User: What is the target, and where does the binder sit on it?

Expert: The target is an MmcQ-like protein, possibly a single domain of it. The binder, a nanobody, covers a site formed by a helix and loop near the target's N-terminus, together with the helices and tail at its C-terminus.

User: Here are the sequences, each numbered sequentially, without an antibody numbering scheme.

Target: MDIEQVRDYCLQLPGVTEDAPYGPQMVVFRIEGKIFLHLPLEYADPRISIKLPPEEGQELRERYEAVSAAYHLNKRHWNDVLIENRFSEEQIKSWILESYRLVLNGLPKRLREKYSGA

Starting nanobody: QVQLQESGGGLVQAGGSLRLSCAASGSSISDHAVGWYRQAPGKEREFVAGIAAVGIAAYADSVKGRFTISRDNAKNTVYLQMNSLKPEDTAVYYCAVLVRKGAGSGLDDVNANHYWGQGTQVTVSS

Predicted structure:
Amino acid sequence: MDIEQVRDYCLQLPGVTEDAPYGPQMVVFRIEGKIFLHLPLEYADPRISIKLPPEEGQELRERYEAVSAAYHLNKRHWNDVLIENRFSEEQIKSWILESYRLVLNGLPKRLREKYSGA
Amino acid sequence: QVQLQESGGGLVQAGGSLRLSCAASGSSISDHAVGWYRQAPGKEREFVAGIAAVGIAAYADSVKGRFTISRDNAKNTVYLQMNSLKPEDTAVYYCAVLVRKGAGSGLDDVNANHYWGQGTQVTVSS
Repeated sequence: MDIEQVRDYCLQLPGVTEDAPYGPQMVVFRIEGKIFLHLPLEYADPRISIKLPPEEGQELRERYEAVSAAYHLNKRHWNDVLIENRFSEEQIKSWILESYRLVLNGLPKRLREKYSGA
Repeated sequence: QVQLQESGGGLVQAGGSLRLSCAASGSSISDHAVGWYRQAPGKEREFVAGIAAVGIAAYADSVKGRFTISRDNAKNTVYLQMNSLKPEDTAVYYCAVLVRKGAGSGLDDVNANHYWGQGTQVTVSS
């Protein structure tokens, strides 16, 4: 999966916006103002940072060399995932969707009520 | 190239119901998010509801609890069930598929590069 496919998938999810709060070299994707995915643009080996439950994140980091604790983010929840030629497109989409759901389900009830099937 | 055709609009009394359909042809939309949008006379087009390929849906505050978006991938069709209709729901309703190229971002953003249908008129009388 490449950077453009990640962007396309994120933007197909309801309520998603993109912006570059850290400058043009990093794009973030938000649901109701909260970031669920960081997409740095400067790496030769493309990667994403996604939010996962701490126990799941730790298990993935132990299982896969291509998954590591996020360097610049809360390492307990955020995981860096190498996306090119390491995992199936379906697997990466599943992790992106899980990050989206995790952040969405942590929102106040008033905001969550605008969504269904999450 | 996908073609989108809305149907199911018409005249209805306040408190009534309508079901809109968005039939796609030319290519499958099963892997794409689809949105419903509306434009009242003299107003800007606004987001109403959207549904991802995985089935997650979102609604504008003005329609939450009254409208339901759904998809039937076998028929290459997306629906908008509109209940408890109000005069302020009067508008032309459009379905659209989000296209990656262009300005704006996200399914909910009317300024994003969408592939628009032709629209169907909904008129709610008091």

How are substitutions judged?

Expert: Each trial is compared with the reference, the best design so far. All structures and binding outcomes here come from computational prediction, not measurement.

User: Trial 1 is I56P in CDR2, where Ile56 packs against target Pro14, Tyr100, Arg101 and Ala118. What happens?

Expert: Predicted affinity is much lower, and no reliable pose emerges. Proline probably cannot fill the same space, and its ring may distort the loop.

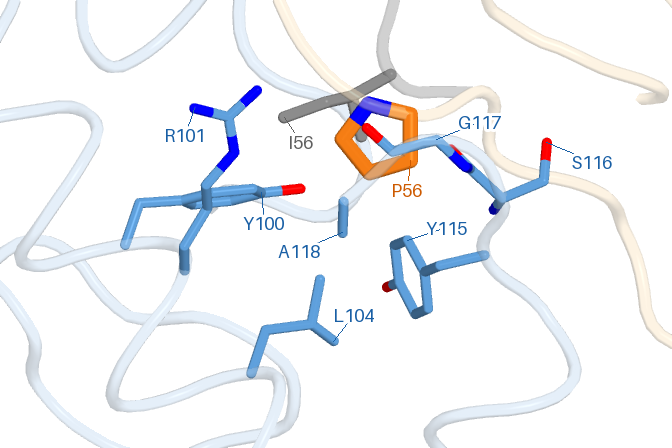
I56P overlaid on the earlier pose near target Tyr100, Arg101 and Ala118, with the old side chain gray, the new one orange and target residues blue. Dashes in these pictures mark polar contacts in a single prediction; some don't hold up in repeat predictions, and the text doesn't count them.

User: Trial 2 is V54I, also in CDR2. Val54 rests on target Leu97.

Expert: This is expected to hurt. Ile54 still touches Leu97, but binder Ile56 loses target Arg101, so the extra methyl group may nudge the loop out of place.

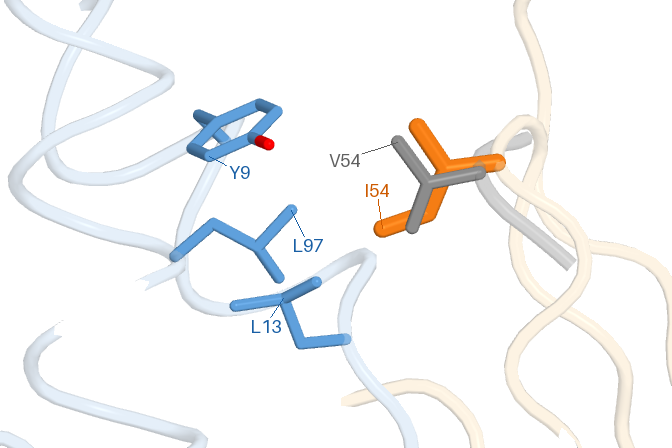
V54I beside target Tyr9, Leu13 and Leu97.

User: Trial 3 is D108N in CDR3. Asp108 hydrogen-bonds to the backbone of target Gly15.

Expert: Predicted affinity is higher, and this variant becomes the reference. Asn108 keeps the bond, while binder Leu107 gains packing against target Pro14. A neutral amide may suit this spot because it costs less to pull out of water than a carboxylate.

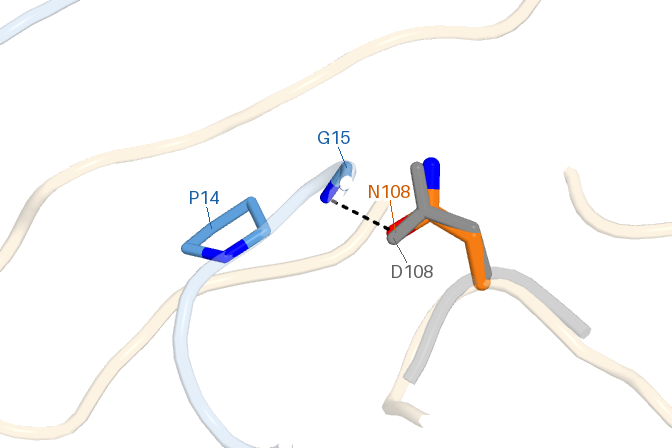
D108N with target Pro14 and Gly15.

User: Trial 4 combines K101R and L107F in CDR3. Lys101 grazes target Asp8, while Leu107 packs on target Pro14 and shares a backbone hydrogen bond with Leu11.

Expert: The modelled interface deteriorates. Arg101 only brushes the target's first helix. Phe107 touches target Gln12 and Pro14 but loses the backbone bond, and binder Leu98 stops packing on Gln12. The ring may displace the loop, though the two substitutions cannot be separated.

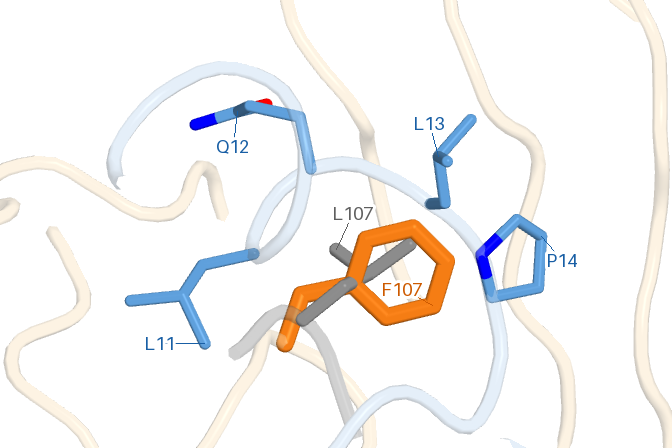
L107F near target Leu11, Gln12 and Pro14.

User: What about trial 5, A58Y in CDR2? Ala58 sits against target Pro14 and Tyr115.

Expert: It is computed to be strongly unfavorable. Tyr58 keeps those contacts and adds target Lys114, and binder Lys101 gains target Asp8, but binder Leu107 loses Pro14. The ring probably needs more room than this spot offers, so extra contacts need not mean a better fit.

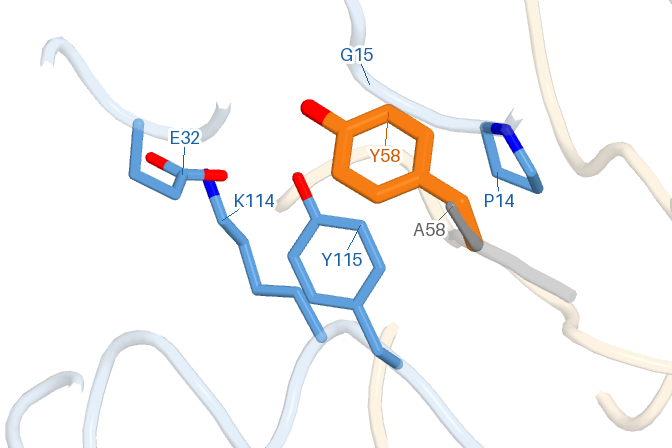
A58Y among target Pro14, Lys114 and Tyr115.

User: Trial 6 pairs A58I with G106V. Ala58 touches target Pro14 and Tyr115, and Gly106 in CDR3 lightly contacts target Leu11 and Val16.

Expert: Predicted affinity is far lower, and the binder cannot be placed with confidence. Both substitutions put branched side chains where small residues were, so crowding at either position is plausible.

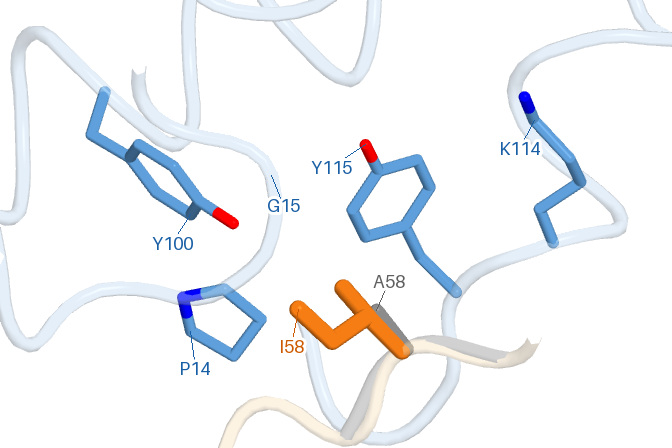
A58I overlaid on the earlier pose near target Pro14 and Tyr115.

User: Trial 7 is L107W. Leu107 has its backbone bond to target Leu11 and its packing on Pro14.

Expert: The modelled interface deteriorates sharply. Trp107 lies against target Gln12, Leu13 and Pro14, but the Leu11 bond disappears, as does the bond from binder Asn108 to target Gly15. The bulky ring likely pulls CDR3 out of alignment.

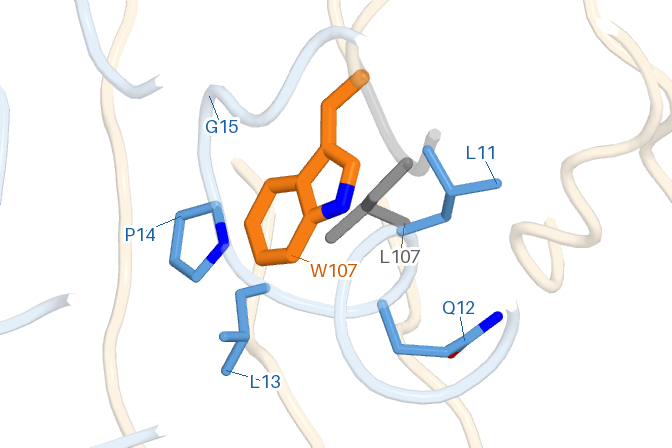
L107W beside target Leu11, Gln12, Leu13, Pro14 and Gly15.

User: Trial 8 makes H32Y in CDR1 and S105G in CDR3. His32 skims target Gln12, and Ser105 skims target Leu11 and Glu18.

Expert: The pair is expected to help, and both join Asn108 in the new reference. Tyr32 remains marginal at Gln12, and Gly105 grazes target Arg7 and Leu11, but binder Val99 gains a backbone hydrogen bond to Gln12. Glycine's flexibility might let CDR3 settle, although neither substitution can be credited alone.

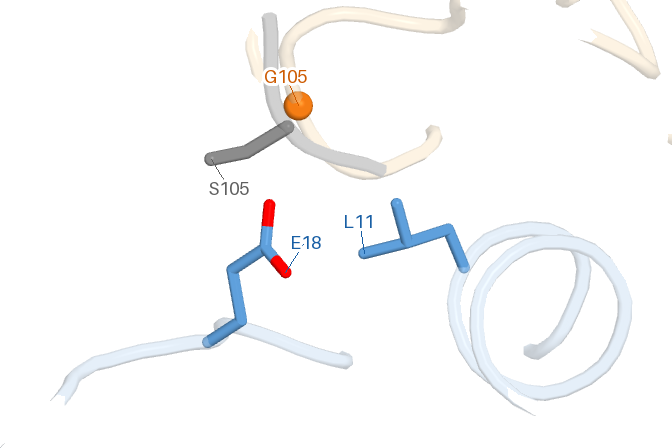
S105G near target Leu11 and Glu18.

User: Trial 9 is R100H in CDR3. Arg100 lies close to target Lys93, another positive charge.

Expert: Predicted affinity is essentially unchanged, so the reference keeps arginine. His100 avoids the like-charge pairing and packs on target Gln12, which suggests that the repulsion costs little.

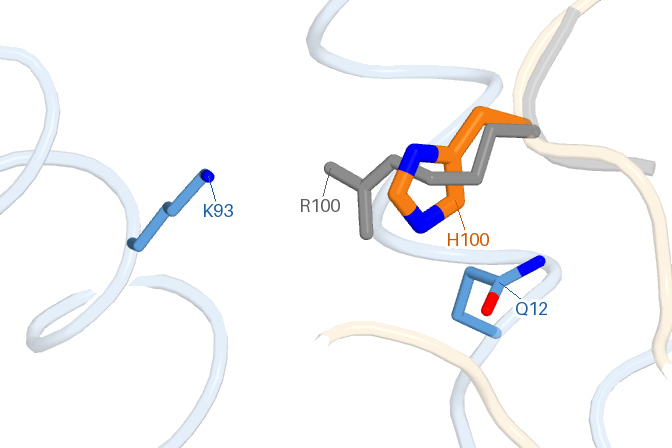
R100H with target Gln12 and Lys93.

User: And trial 10, G105D? Gly105 makes only faint contact with target Arg7 and Leu11.

Expert: That is computed to be unfavorable. Asp105 packs on target Thr17 but approaches the negative Glu18. Binder Arg100 and Gly102 gain contacts with target Asp8 and Arg7, respectively, while binder Val99 loses its Gln12 bond. Repulsion and reduced flexibility may both contribute.

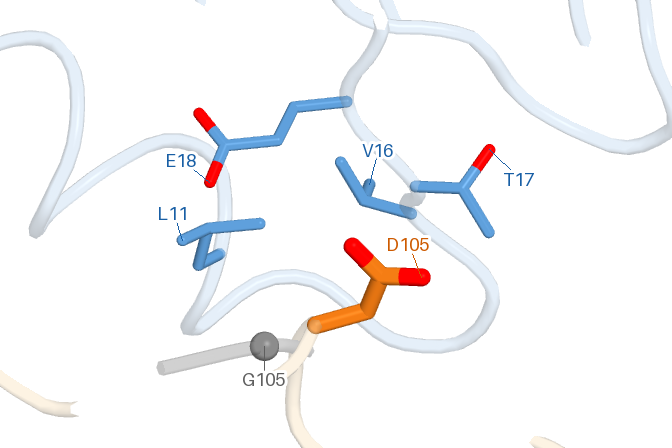
G105D near target Leu11, Thr17 and Glu18.

User: Trial 11 is A57I in CDR2. Ala57 pairs its backbone with that of target Ser116.

Expert: The modelled interface holds about level, and the reference stays. Ile57 preserves the bond, and binder Lys64 adds packing on target Glu113. This position seems to work through its backbone, leaving some freedom for the side chain.

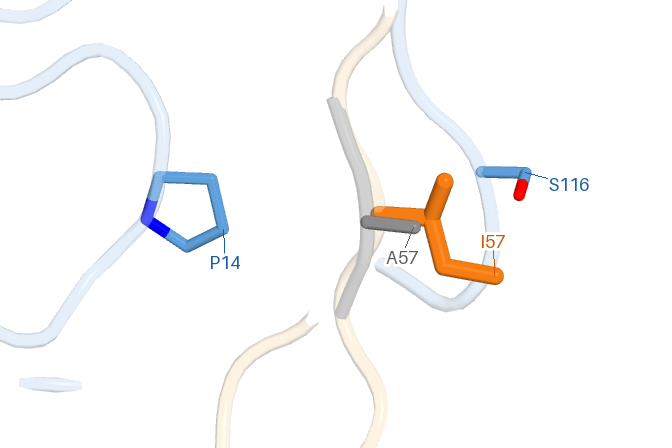
A57I with target Pro14 and Ser116.

User: Trial 12 is I56Q, replacing the isoleucine nestled among target Pro14, Tyr100, Arg101 and Ala118.

Expert: This is expected to hurt greatly, and it yields no dependable pose. A polar amide probably suits this largely nonpolar pocket poorly. Taken with the proline result, it suggests that both isoleucine's shape and its hydrophobicity matter.

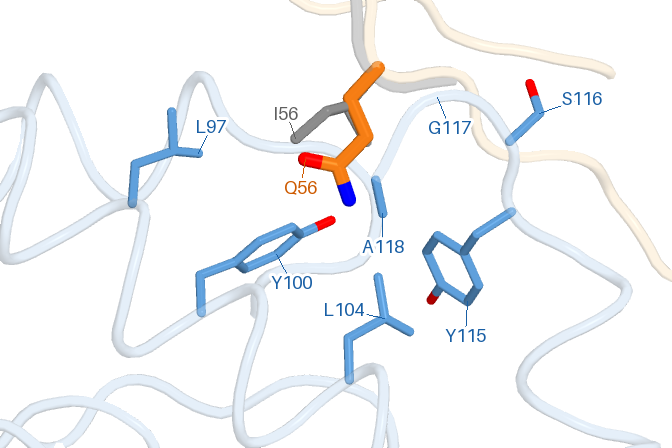
I56Q overlaid on the earlier pose near target Leu97, Tyr100 and Ala118.

User: Trial 13 combines G55L in CDR2 with L98V in CDR3. Gly55 brushes target Ser116 and Gly117. Leu98 packs on target Gln12 and bonds to it through its backbone.

Expert: Predicted affinity is lower. Leu55 adds no real contact, and Val98 keeps the bond but loses the packing. Binder Val99 also loses its Gln12 bond, while binder Arg100 shifts from target Lys93 to Asp8. Valine may be too short, though the loss of glycine could matter too.

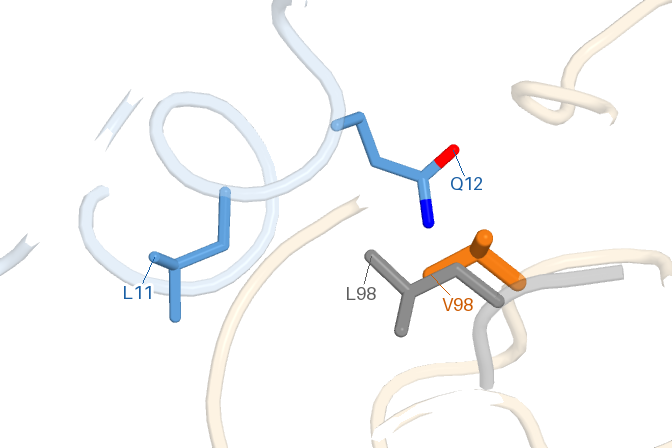
L98V beside target Leu11 and Gln12.

User: Trial 14 makes V54I and G105S together. Val54 packs on target Leu97, and Gly105 grazes target Arg7 and Leu11.

Expert: The combination is computed to be unfavorable. Ile54 stays on Leu97, and Ser105 skims target Leu11 and Glu18. Binder Gly104 gains a backbone bond to target Arg7, but binder Val99 loses its bond to target Gln12. V54I was already unfavorable alone, so serine's share is uncertain.

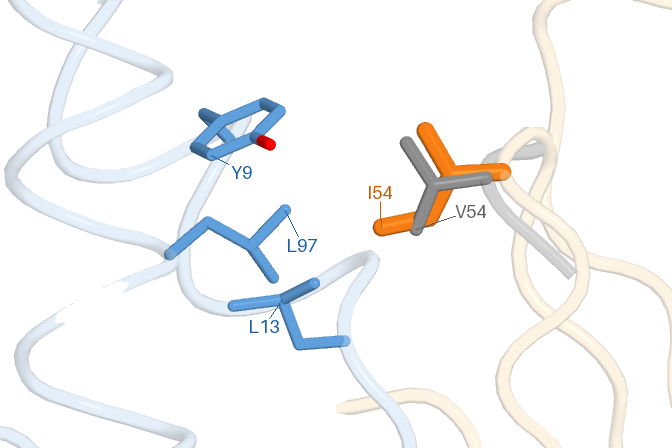
V54I with target Tyr9, Leu13 and Leu97.

User: Trial 15 is G55W with L107I. Gly55 lies lightly against target Ser116 and Gly117, and Leu107 engages target Leu11 and Pro14.

Expert: Here the modelled interface deteriorates. Trp55 makes little contact despite its size, and Ile107 keeps Pro14 but loses the Leu11 backbone bond. Binder Lys64 loses its salt bridge to target Glu113, and binder Val99 its bond to target Gln12. Either substitution could be responsible, but every replacement tried at 107 gives up the Leu11 bond, suggesting that leucine's shape supports it.

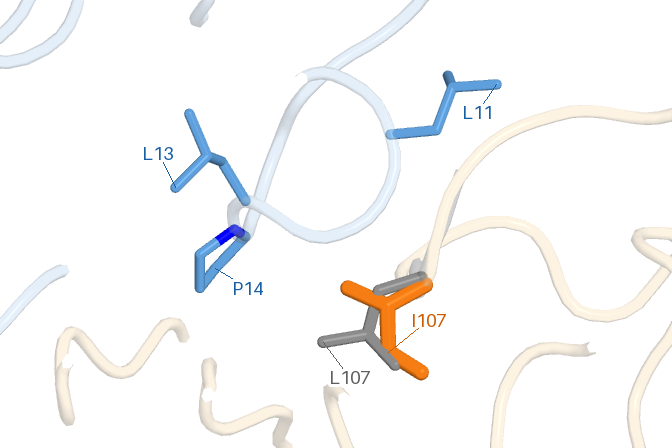
L107I near target Leu11, Leu13 and Pro14.

User: What does G106M do in trial 16? Gly106 just reaches target Leu11 and Val16.

Expert: Predicted affinity is much lower. Met106 packs on target Val16 and Thr17, yet the bond from binder Val99 to target Gln12 is lost. The loop probably needs glycine's small size or backbone freedom here, which also fits the result with G106V.

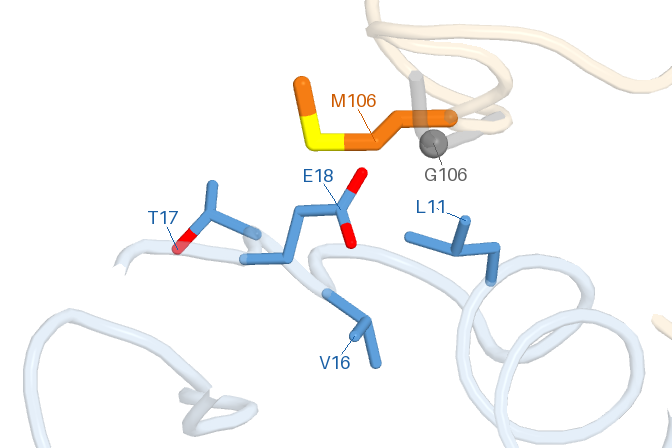
G106M among target Leu11, Val16, Thr17 and Glu18.

User: Trial 17 joins A58E and R100H. In this reference, Ala58 packs on target Tyr115, and Arg100 is near target Lys93.

Expert: The pair is expected to hurt severely, and the pose is too uncertain to give contacts. R100H alone made little difference, so Glu58 is the likelier cause, perhaps by forcing a larger, charged group into a tight space.

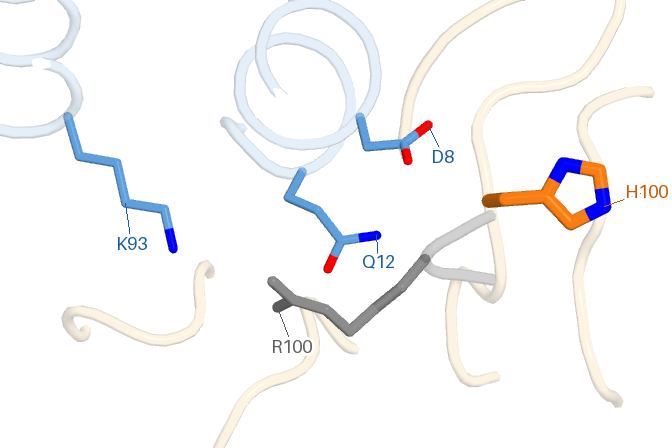
R100H overlaid on the earlier pose near target Asp8, Gln12 and Lys93.

User: Trial 18 is A58T with Y59H in CDR2. Ala58 rests on target Tyr115, and Tyr59 shares a backbone hydrogen bond with target Lys114.

Expert: This is computed to be highly unfavorable. Thr58 packs on target Pro14 and Tyr115 and bonds to the Lys114 backbone, but His59 loses its own bond there, and binder Val99 loses its bond to target Gln12. Even threonine may be too large at 58, although His59 could share the blame.

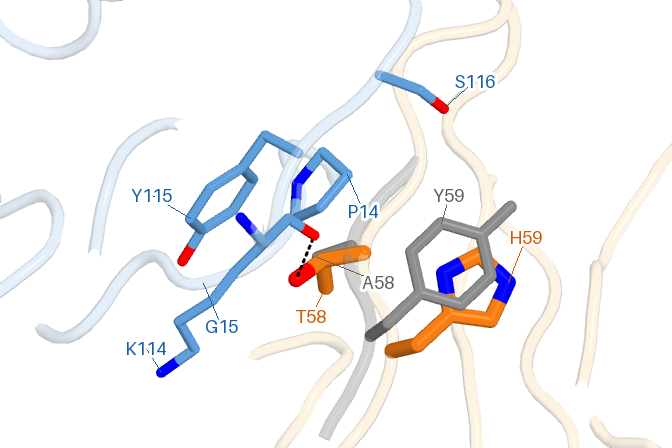
A58T and Y59H beside target Pro14, Lys114 and Tyr115.

User: Which design is best overall?

Expert: The trial 8 design, carrying H32Y, S105G and D108N. Its predicted affinity is much higher than that of the start, and its interface is modelled with confidence.

Final nanobody: QVQLQESGGGLVQAGGSLRLSCAASGSSISDYAVGWYRQAPGKEREFVAGIAAVGIAAYADSVKGRFTISRDNAKNTVYLQMNSLKPEDTAVYYCAVLVRKGAGGGLNDVNANHYWGQGTQVTVSS

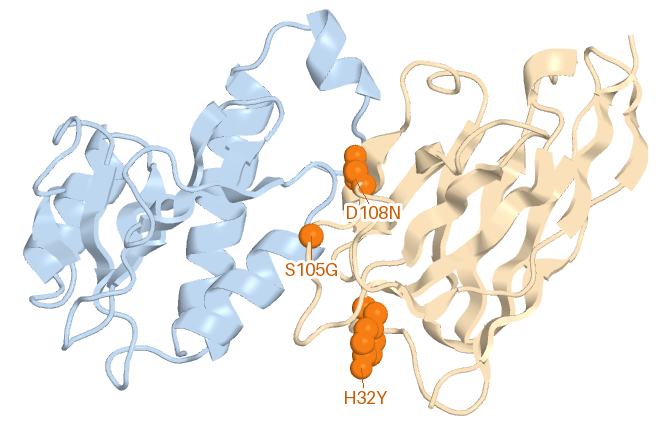
The final complex, with the target pale blue, the binder pale orange and side chains that differ from the start as orange spheres.

User: What does this target want from a binder?

Expert: The predictions favor a close fit that preserves backbone hydrogen bonds. Binder Ala33, Leu98 and Val99 bond to target Gln12, while binder Ala57, Tyr59 and Leu107 pair with the backbones of target Ser116, Lys114 and Leu11, respectively. In the framework, binder Asp61 and Lys64 form salt bridges with target Lys114 and Glu113.

In CDR2, the predictions favor hydrophobic isoleucine at 56 against target Pro14 and Tyr100, compact valine at 54 against target Leu97, and small alanine at 58 against target Tyr115. In CDR3, they favor leucine at 107, neutral asparagine at 108 and glycine at 106, and more tentatively glycine at 105 and leucine at 98. Binder positions 57 and 100 each tolerate the replacement tried.

The things to avoid are proline or a polar amide at 56, added bulk at 54, 58 or 106, aromatic rings at 107, and negative charge at 105 beside target Glu18.